Any binder to this site on the putative elongation factor Tu-like protein of Ehrlichia ruminantium faces a problem of mixed chemistry. The site's helices expose leucine, isoleucine and valine side chains, but charged residues and loops lie right beside them. Covering nonpolar surface is generally favorable, whereas taking water away from a polar group is costly unless a new partner replaces it.

The target sequence is: MVDGRKPHINVGTIGHVDHGKTTLTAALTTVLAKRLSGEGNKSVKYDEIDKAPEEKARGITISTAHVEYETENRHYAHVDCPGHADYIKNMITGAAQMDAAILVVSATDGAMPQTREHILLAKQVGVKDIVVWMNKCDVVDDEEMLSLVEMEIRELLTKYGYPGDDIDVVKGSAVKALEEESADGVWSEKIMELMNPLEKIDLPIREKDNPFVRSIEDVMFNTPGEAQ

The starting design is a helical minibinder of 73 residues: QDKEDALMIALINLAMLAVSARYKDEFERLKRKLEGSPEFLEFIKRKGFTDLLEHIYDKYARKVAEDERRRNQ

Computed backbone of the complex, before any changes:
């Protein structure tokens, strides 16, 4: 809580490792620092995010980056796990809770196996809201192809129990947004569009810091291999 | 794909059961089932989850040991 008065939202970037999660995180902080300078936003560069410290021990090694940014209405605490293994370990150990996830999918690749694993995991640990950032749309100059990738993403989300037809999908380019000198450029405006669905997420009730959204009864009833 | 999803869910379920000694019977039953599954063991090795699985086992063992100490007080 930066001001002590704005509602606080925990968000995180999820998705395939090469789809631009860390670049988007940098773009968010940079564009918001330019567009909403009165809110104390600070740009965080890619290298500062990508070089988050690691601790290695025989038990487990996790690397996470934490950034903060805010709008007039809300404060966001944002976790980025650059590596696929770091995301999996973070989510399973319960190290960071997400009120919402920003699913990053590159328009050049569409959904990848890691994309599916990240959606599955988010659902199982109880992330209620997903918004989608379709990245690298500057490279795909074919609206029909972008629509097909969007349809693929929505179908995948539906398959794993999210309301795929209702989820917001914002199409942009994180790297192009970072390259724009003015925060009023076409690509920076897409970053601001991403904030719109994040602003609409229902504020979480911090009811006694329940770390497990999914009940233990569900665990015992739905253990794989029992239905065979 | 569906089989990999089931294996991932099993790993998540094991982690969730490790949070309290009250789930000791459930944890041991699932652990024994998964250790007897070549598919699960191959999944853990292939995905690089060995240290994560050991972390889960260590957390469970600590919770059980803590509970035993409390019962002996």
């Amino acid at each position: 809580m930066v001001d002590g008065r704005k509602p606080h939202i925990n968000v995180g970037t999820i998705g395939h490792v090469d789809h631009g999660k860390t670049t988007l995180t940098a773009a968010l902080t940079t564009v918001l620092a330019k567009r909403l300078s009165g809110e104390g936003n600070k740009s965080v560069k890619y290298d500062e995010i990508d070089k988050a410290p690691e601790e290695k021990a025989r038990g487990i090694t996790i690397s996470t980056a934490h950034v903060e940014y805010e709008t007039e209405n809300r404060h966001y605490a944002h976790v980025d796990c650059p590596g696929h293994a770091d995301y999996i370990k973070n989510m399973i150990t319960g190290a960071a809770q997400m009120d919402a996830a920003i699913l990053v999918v590159s328009a050049t690749d569409g959904a990848m196996p890691q994309t599916r694993e990240h959606i599955l995991l988010a659902k199982q640990v109880g992330v209620k809201d997903i918004v989608v950032w379709m990245n690298k749309c500057d490279v795909v100059d074919d609206e029909e192809m972008l629509s097909l990738v969007e349809m693929e993403i929505r179908e995948l989300l539906t398959k794993y129990g999210y309301p795929g037809d209702d989820i917001d999908v914002v199409k942009g380019s994180a790297v192009k947004a970072l390259e724009e000198e003015s925060a009023d450029g076409v690509w920076s405006e897409k970053i601001m569009e991403l904030m719109n669905p994040l602003e609409k997420i229902d504020l979480p009730i911090r009811e006694k810091d329940n770390p497990f959204v999914r009940s233990i009864e569900d665990v015992m009833f739905n253990t794989p291999g029992e239905a065979q | 794909q569906d089989k990999e999803d089931a294996l991932m869910i099993a790993l998540i379920n094991l982690a969730m059961l490790a949070v309290s000694a009250r789930y000791k019977d459930e944890f041991e039953r699932l652990k024994r089932k998964l250790e007897g599954s070549p598919e699960f063991l191959e999944f853990i090795k292939r995905k690089g989850f060995t240290d994560l699985l050991e972390h889960i086992y260590d957390k469970y063992a600590r919770k059980v040991a803590e509970d035993e100490r409390r019962r002996n007080q």

All structures here are computed, and every change in binding is a prediction rather than a measurement. Residues belong to the binder unless assigned to the target.

At the start, the binder's first helix lays M8, I9 and I12 across a patch formed by the target's I92, L120, L121 and Q124, while its fourth helix meets the target's I60, I88 and K89. Each mutant is made from the running best and compared with it.

The first mutant, M8R with V19E and D51N, is predicted to be neutral. The binder adopts a different pose, in which R8 leaves the target's L120 and hydrogen-bonds to the backbone of target I92. Both new charges land near like ones, R8 by target R58 and E19 by target E117, and the salt bridge from position 51 to target K89 is lost.

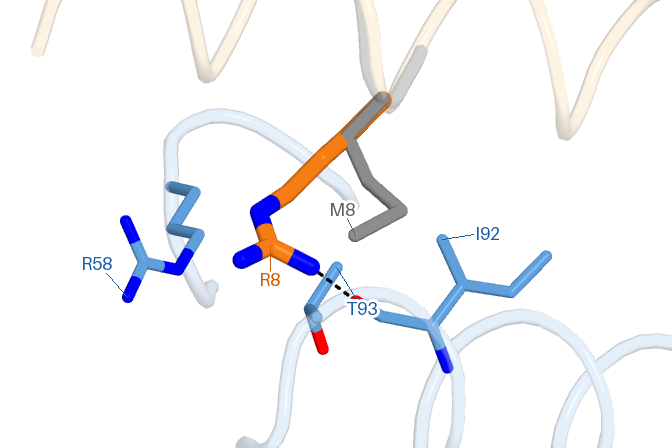
M8R near target R58, I92 and T93, with the old binder laid onto the new pose; the old side chain is gray, the new one orange and target residues blue. These views use one predicted model apiece and draw its polar contacts as dashes; some don't hold up in repeat predictions, and the text doesn't count them.

Combining M8L, K24R and E26D also leaves the ranking about where it was. M8 rests on the target's L120, while the other two positions, in the second helix, have no steady partner. The mutant cannot be placed reliably, so whether leucine keeps the methionine's contact is unknown.

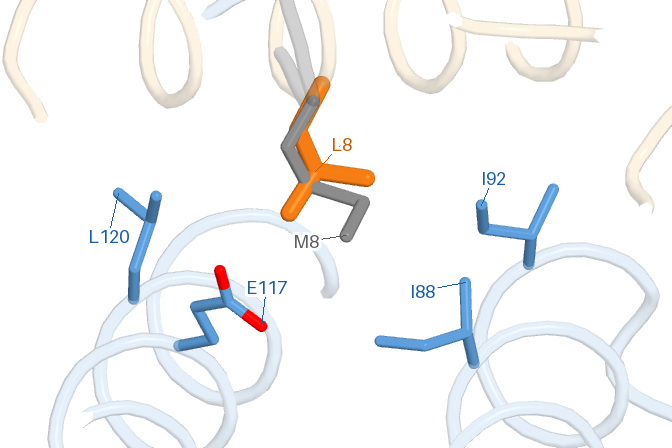
M8L beside target I88, I92, E117 and L120.

N13R, in the first helix, makes no appreciable difference to predicted binding. The asparagine lies against the target's V219, but the mutant's pose is too uncertain to assign the arginine a partner.

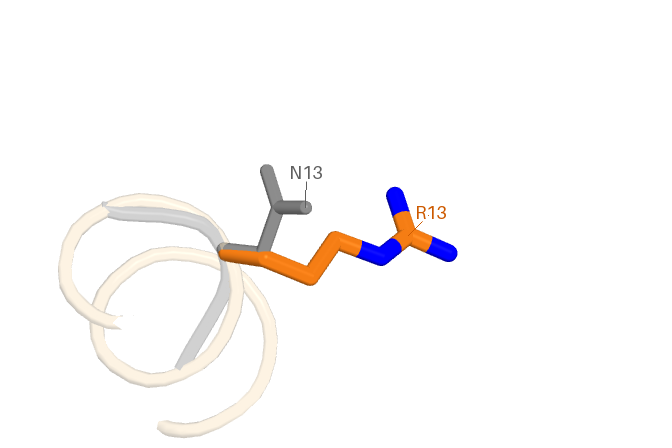
N13R, with the old binder laid onto the new pose and no target residue close enough to draw.

The calculation disfavors M16L with V19M and K33I, and the starting design stays. Originally M16 touches the target's F212, R214 and V219, V19 also meets target F212, and K33 pairs with target E226. Isoleucine cannot form that salt bridge, but without a dependable pose the loss cannot be traced to one mutation.

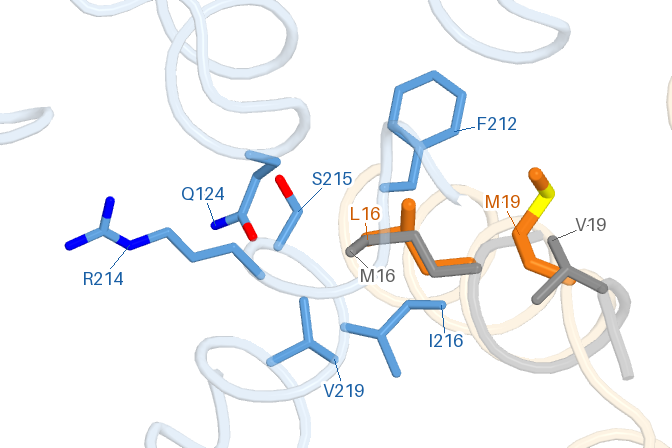
M16L and V19M with target F212, R214, I216 and V219.

A mutant carrying M8F, R22K and K59Q is predicted to bind better and becomes the running best. Where methionine met only the target's L120, F8 spans its I88, E117 and L120 in a shifted pose. Q59 gives the fourth helix a new contact with target I60, and loop residue 22 still has no steady partner. The broad ring plausibly covers the patch more fully, though its contribution is not isolated here.

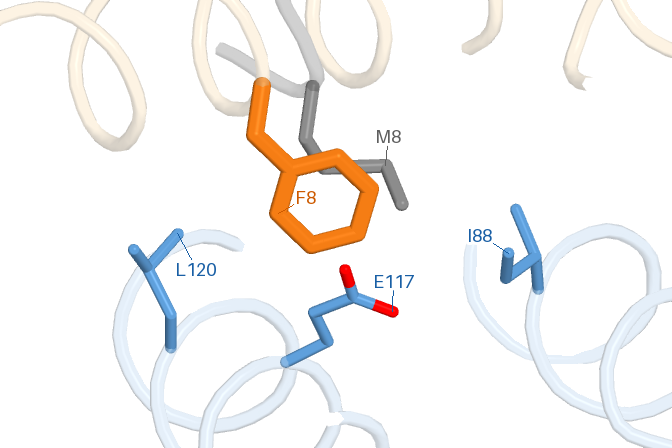
M8F among target I88, E117 and L120.

A10D is predicted to be neutral. Neither side chain at this first-helix position now contacts the target steadily. The pose shifts, bringing F8 onto target L121 while N13 loses a hydrogen bond to target Q124, and such exchanges may roughly cancel.

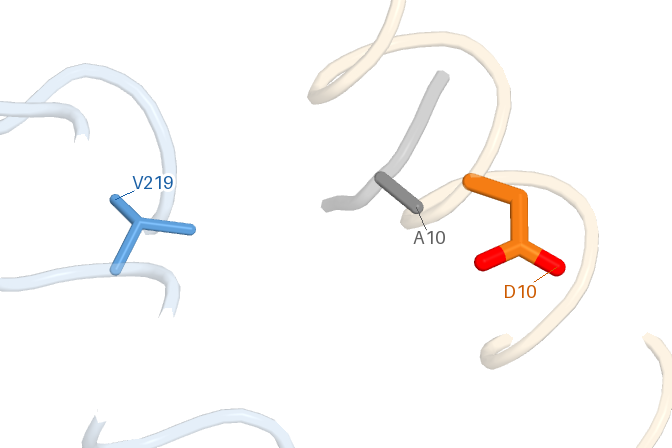
A10D near target V219.

Together, N13R and M16L rank level with the running best and are not kept. R13 stretches along the target's I216, V219 and M220, replacing a hydrogen bond to its Q124 with bonds to its T223 and V219 backbone. L16 adds target V125 and I216 to the existing contact with target F212. However, E4 and D5 lose their salt bridges to target R116, which may offset these gains.

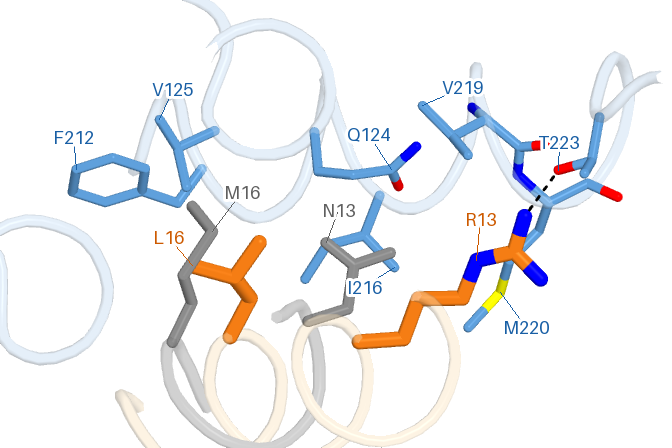
N13R and M16L with target Q124, V125, F212, I216, V219, M220 and T223.

With I12W, the design is predicted to bind worse. I12 sits in the middle of the first helix's contact face, against the target's L121 and Q124. The much larger indole may not fit there, although no reliable pose is available to confirm crowding.

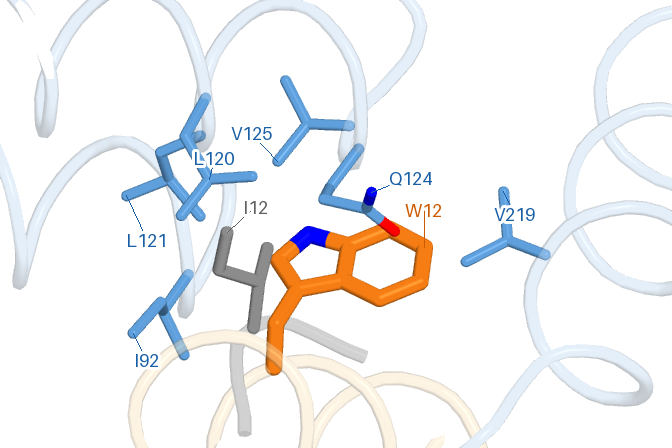
I12W among target I92, L120, L121, Q124 and V125.

F8M paired with Q59Y ranks far lower. It removes the ring that lies on the target's I88, E117 and L120, and puts a bulkier residue where glutamine meets target I60. The resulting pose is uncertain. The outcome is consistent with a useful role for F8, but the tyrosine could also be responsible.

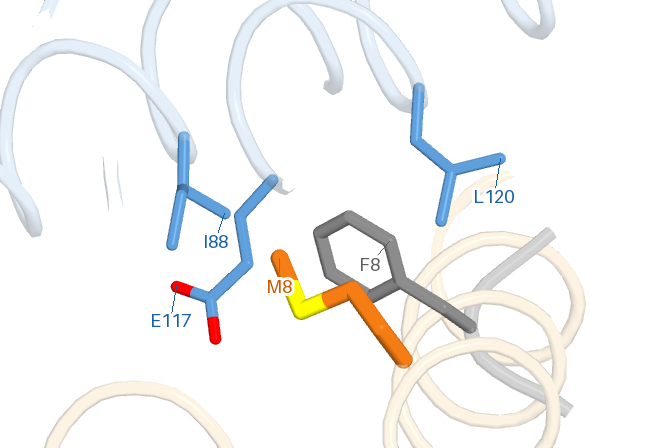
F8M beside target I88, E117 and L120.

V19R with E35K is favored by the calculation, and both are carried forward. Near the end of the first helix, valine only grazes the target's I92, whereas arginine hydrogen-bonds to that residue's backbone and lies against target F212. Its length lets it carry hydrogen-bond donors to carbonyl oxygens some distance away. Position 35 has no steady contact before or after, making R19 the likelier contributor.

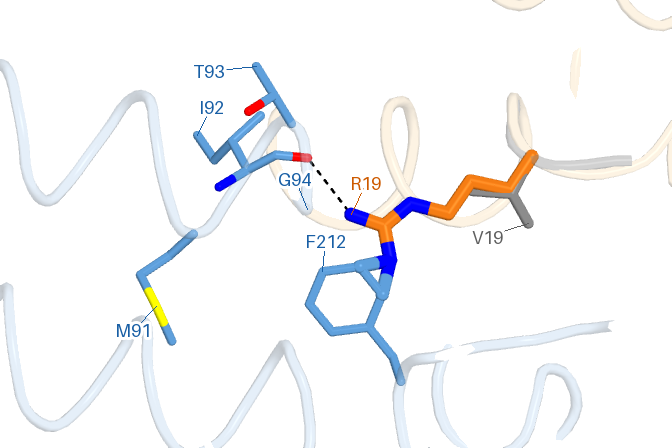
V19R with target M91, I92, T93, G94 and F212, the old binder laid onto the new pose.

Introducing M16L alongside the reversion R19V is predicted to be deleterious. The hydrogen bond to the target's I92 backbone disappears, and in the shifted pose V19 merely brushes target R58. L16 only skims target F212, on which methionine had rested. Both positions loosen their contacts, so either may account for the decline.

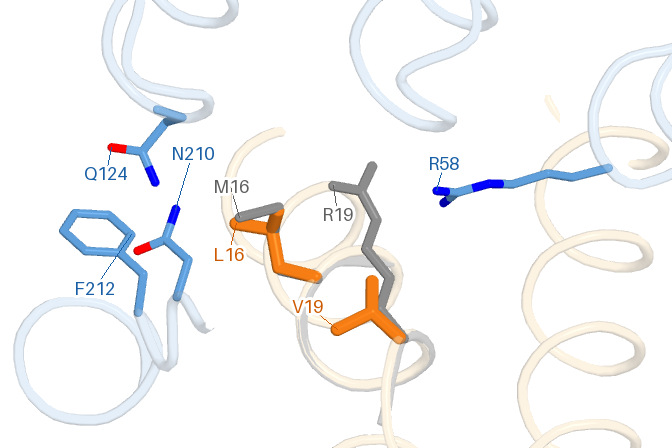
M16L and R19V with target R58, Q124, N210 and F212, the old binder laid onto the new pose.

The combination of A15G, H55Y and N72R is predicted to bind far better and takes over as the running best. In the fourth helix, histidine lay on the target's R58 and I60, while tyrosine lies on its K89 and T93. G15, like the alanine, hardly reaches target I92, and position 72 remains without a steady partner. The pose shifts, bringing R19 against target T93 and L52 against target I88. This reseating may matter, but the contacts do not single out a cause for so large a gain.

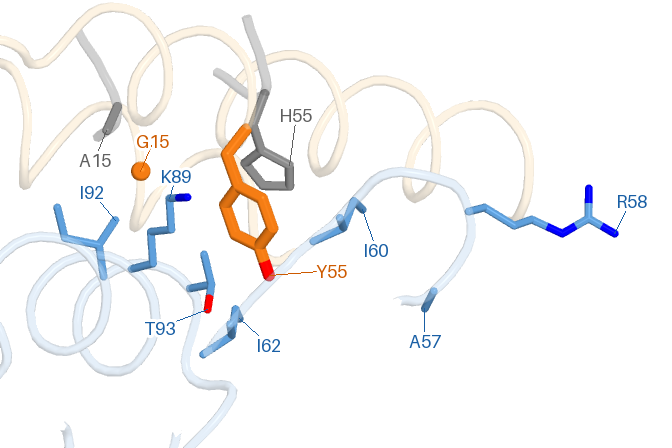
H55Y and A15G with target R58, I60, K89, I92 and T93.

R19Q ranks about the same, so arginine stays. Glutamine keeps the contact with the target's T93 but lacks the hydrogen bonds that R19 now makes to the backbone of target M91 and I92. Those bonds therefore seem dispensable, at least when another long polar side chain fills the position.

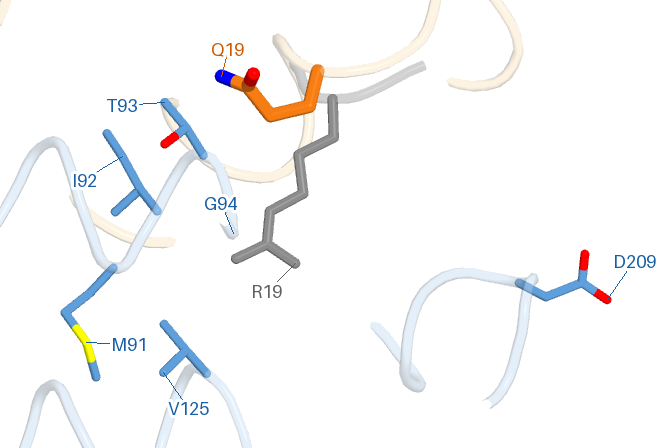
R19Q near target M91, I92, T93 and G94.

The calculation is likewise indifferent to K3I. At the beginning of the first helix, neither lysine nor isoleucine holds a steady contact, so the added nonpolar surface apparently has nothing to cover.

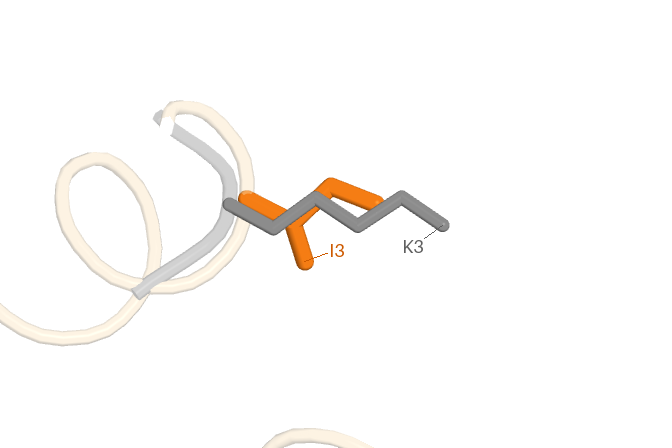
K3I, with the old binder laid onto the new pose and no target residue near enough to show.

D5V with R19L is predicted to bind far worse. D5 forms a salt bridge with the target's R116, hydrogen-bonds to its Y160 and touches its L120, whereas valine retains only a nonpolar contact with that tyrosine. L19 still meets target T93, but its side chain cannot bond to the neighboring backbone. Removing polar groups at both ends of the helix probably explains the loss, though their shares cannot be separated.

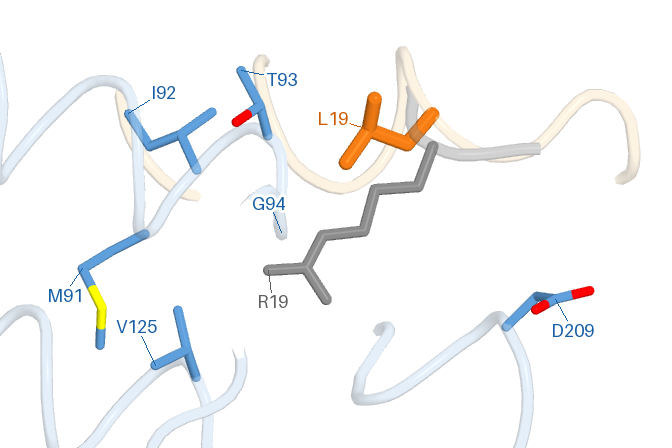
R19L near target M91, I92, T93 and G94.

On its own, Y55I is predicted to be beneficial, and it joins the running best. Isoleucine keeps the contact with the target's K89 and exchanges target T93 for target I60 as the pose shifts. A compact, branched side chain may fit better than a ring between that strand isoleucine and the hydrocarbon stem of the lysine.

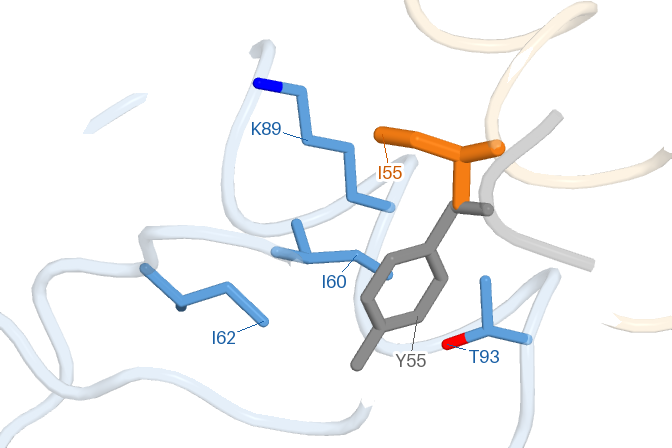
Y55I among target I60, I62, K89 and T93.

F8R is strongly disfavored by the calculation. Arginine still lies on the target's E117 and L120, and even forms a salt bridge with the glutamate, but it loses target L121 and comes near the like charge of target R116. K47 meanwhile loses its own bridge to target E117. Since arginine was tolerated in place of methionine, albeit with other mutations and another pose, the penalty may owe much to losing the ring.

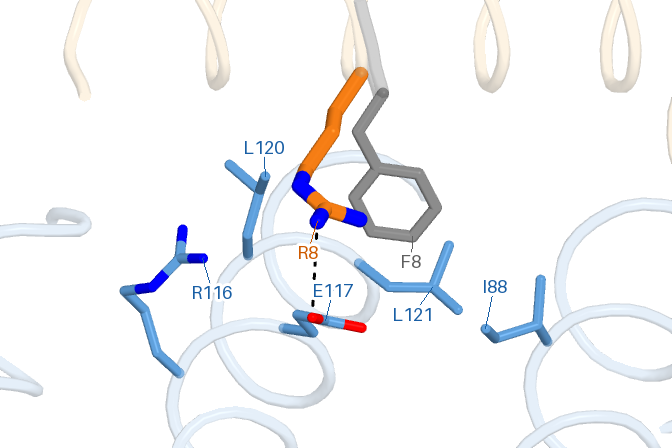
F8R with target I88, R116, E117, L120 and L121.

The mutant bearing M16K, R19M and I55F ranks lower. Position 16 moves from the target's V125 to its F212 and I216, placing a charge against nonpolar side chains. M19 keeps target T93 without the backbone hydrogen bonds, and F55 adds that threonine to its contacts with target I60 and K89. Any of the three could contribute to the decline.

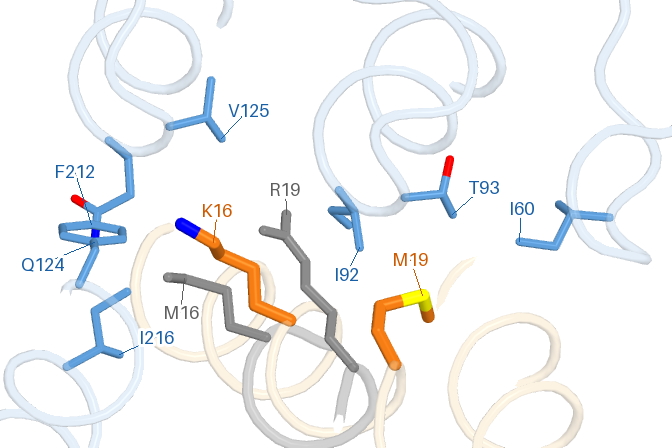
M16K and R19M with target I92, T93, V125, F212 and I216.

R19V alone is predicted to bind worse. Valine finds nonpolar partners in the target's F212 and I216, but gives up target T93 and the bonds to the backbone of target M91 and I92. Set beside the neutral glutamine mutant, this suggests that the position is better served by length and polarity than by a short hydrophobic group.

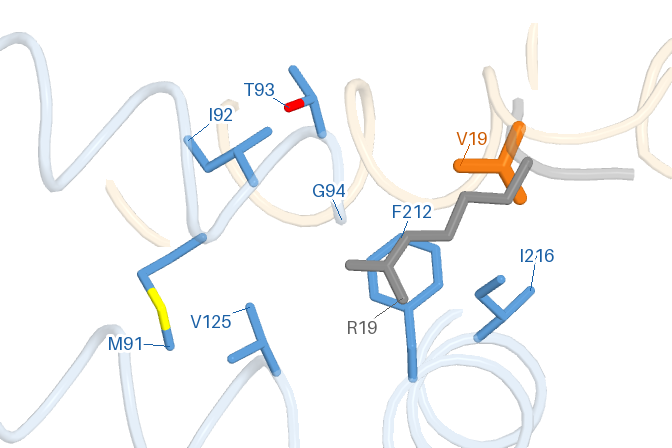
R19V with target M91, I92, T93, F212 and I216.

The best design overall carries M8F, A15G, V19R, R22K, E35K, H55I, K59Q and N72R. It is predicted to bind far better than the start, and its interface is modelled with confidence.

Its sequence is: QDKEDALFIALINLGMLARSAKYKDEFERLKRKLKGSPEFLEFIKRKGFTDLLEIIYDQYARKVAEDERRRRQ

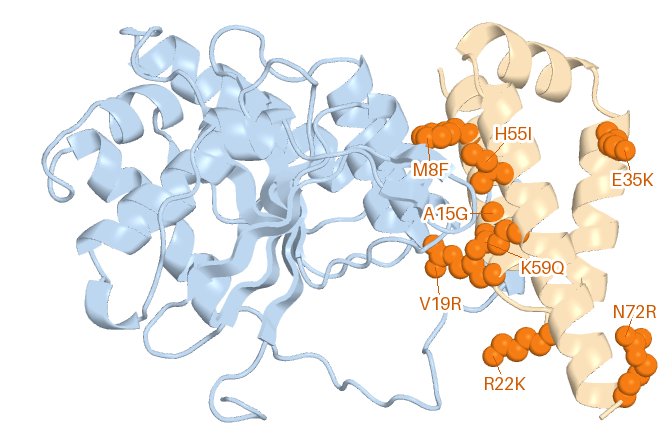
The final complex, with the target pale blue, the binder pale orange and side chains that differ from the start as orange spheres.

Against this target, the predictions favor a first helix with a nonpolar center and polar ends. F8, I9 and I12 cover the patch around the target's I92, L120, L121 and Q124, with an aromatic ring preferred at position 8 and isoleucine over tryptophan at 12. N13, M16, L17 and Y23 extend the interface over target V125, I216 and V219. At one end, D5 hydrogen-bonds to target Y160, although it is never tested alone. At the other, position 19 suits a long polar side chain, arginine or glutamine, beside the target's M91, I92 and T93.

On the fourth helix, the predictions favor isoleucine over tyrosine at position 55, against the target's I60 and K89. Nonpolar F49, L52 and I56 cover target I88, K89 and I92, while Q59 and R62 bond to the target backbone and K47, in the third helix, pairs with target E117. The calculations argue against trading the ring at position 8 for a charge, adding great bulk at 12, or making 19 hydrophobic, particularly together with 5. They offer little reward for single mutations at positions without a steady contact, such as 3 and 10.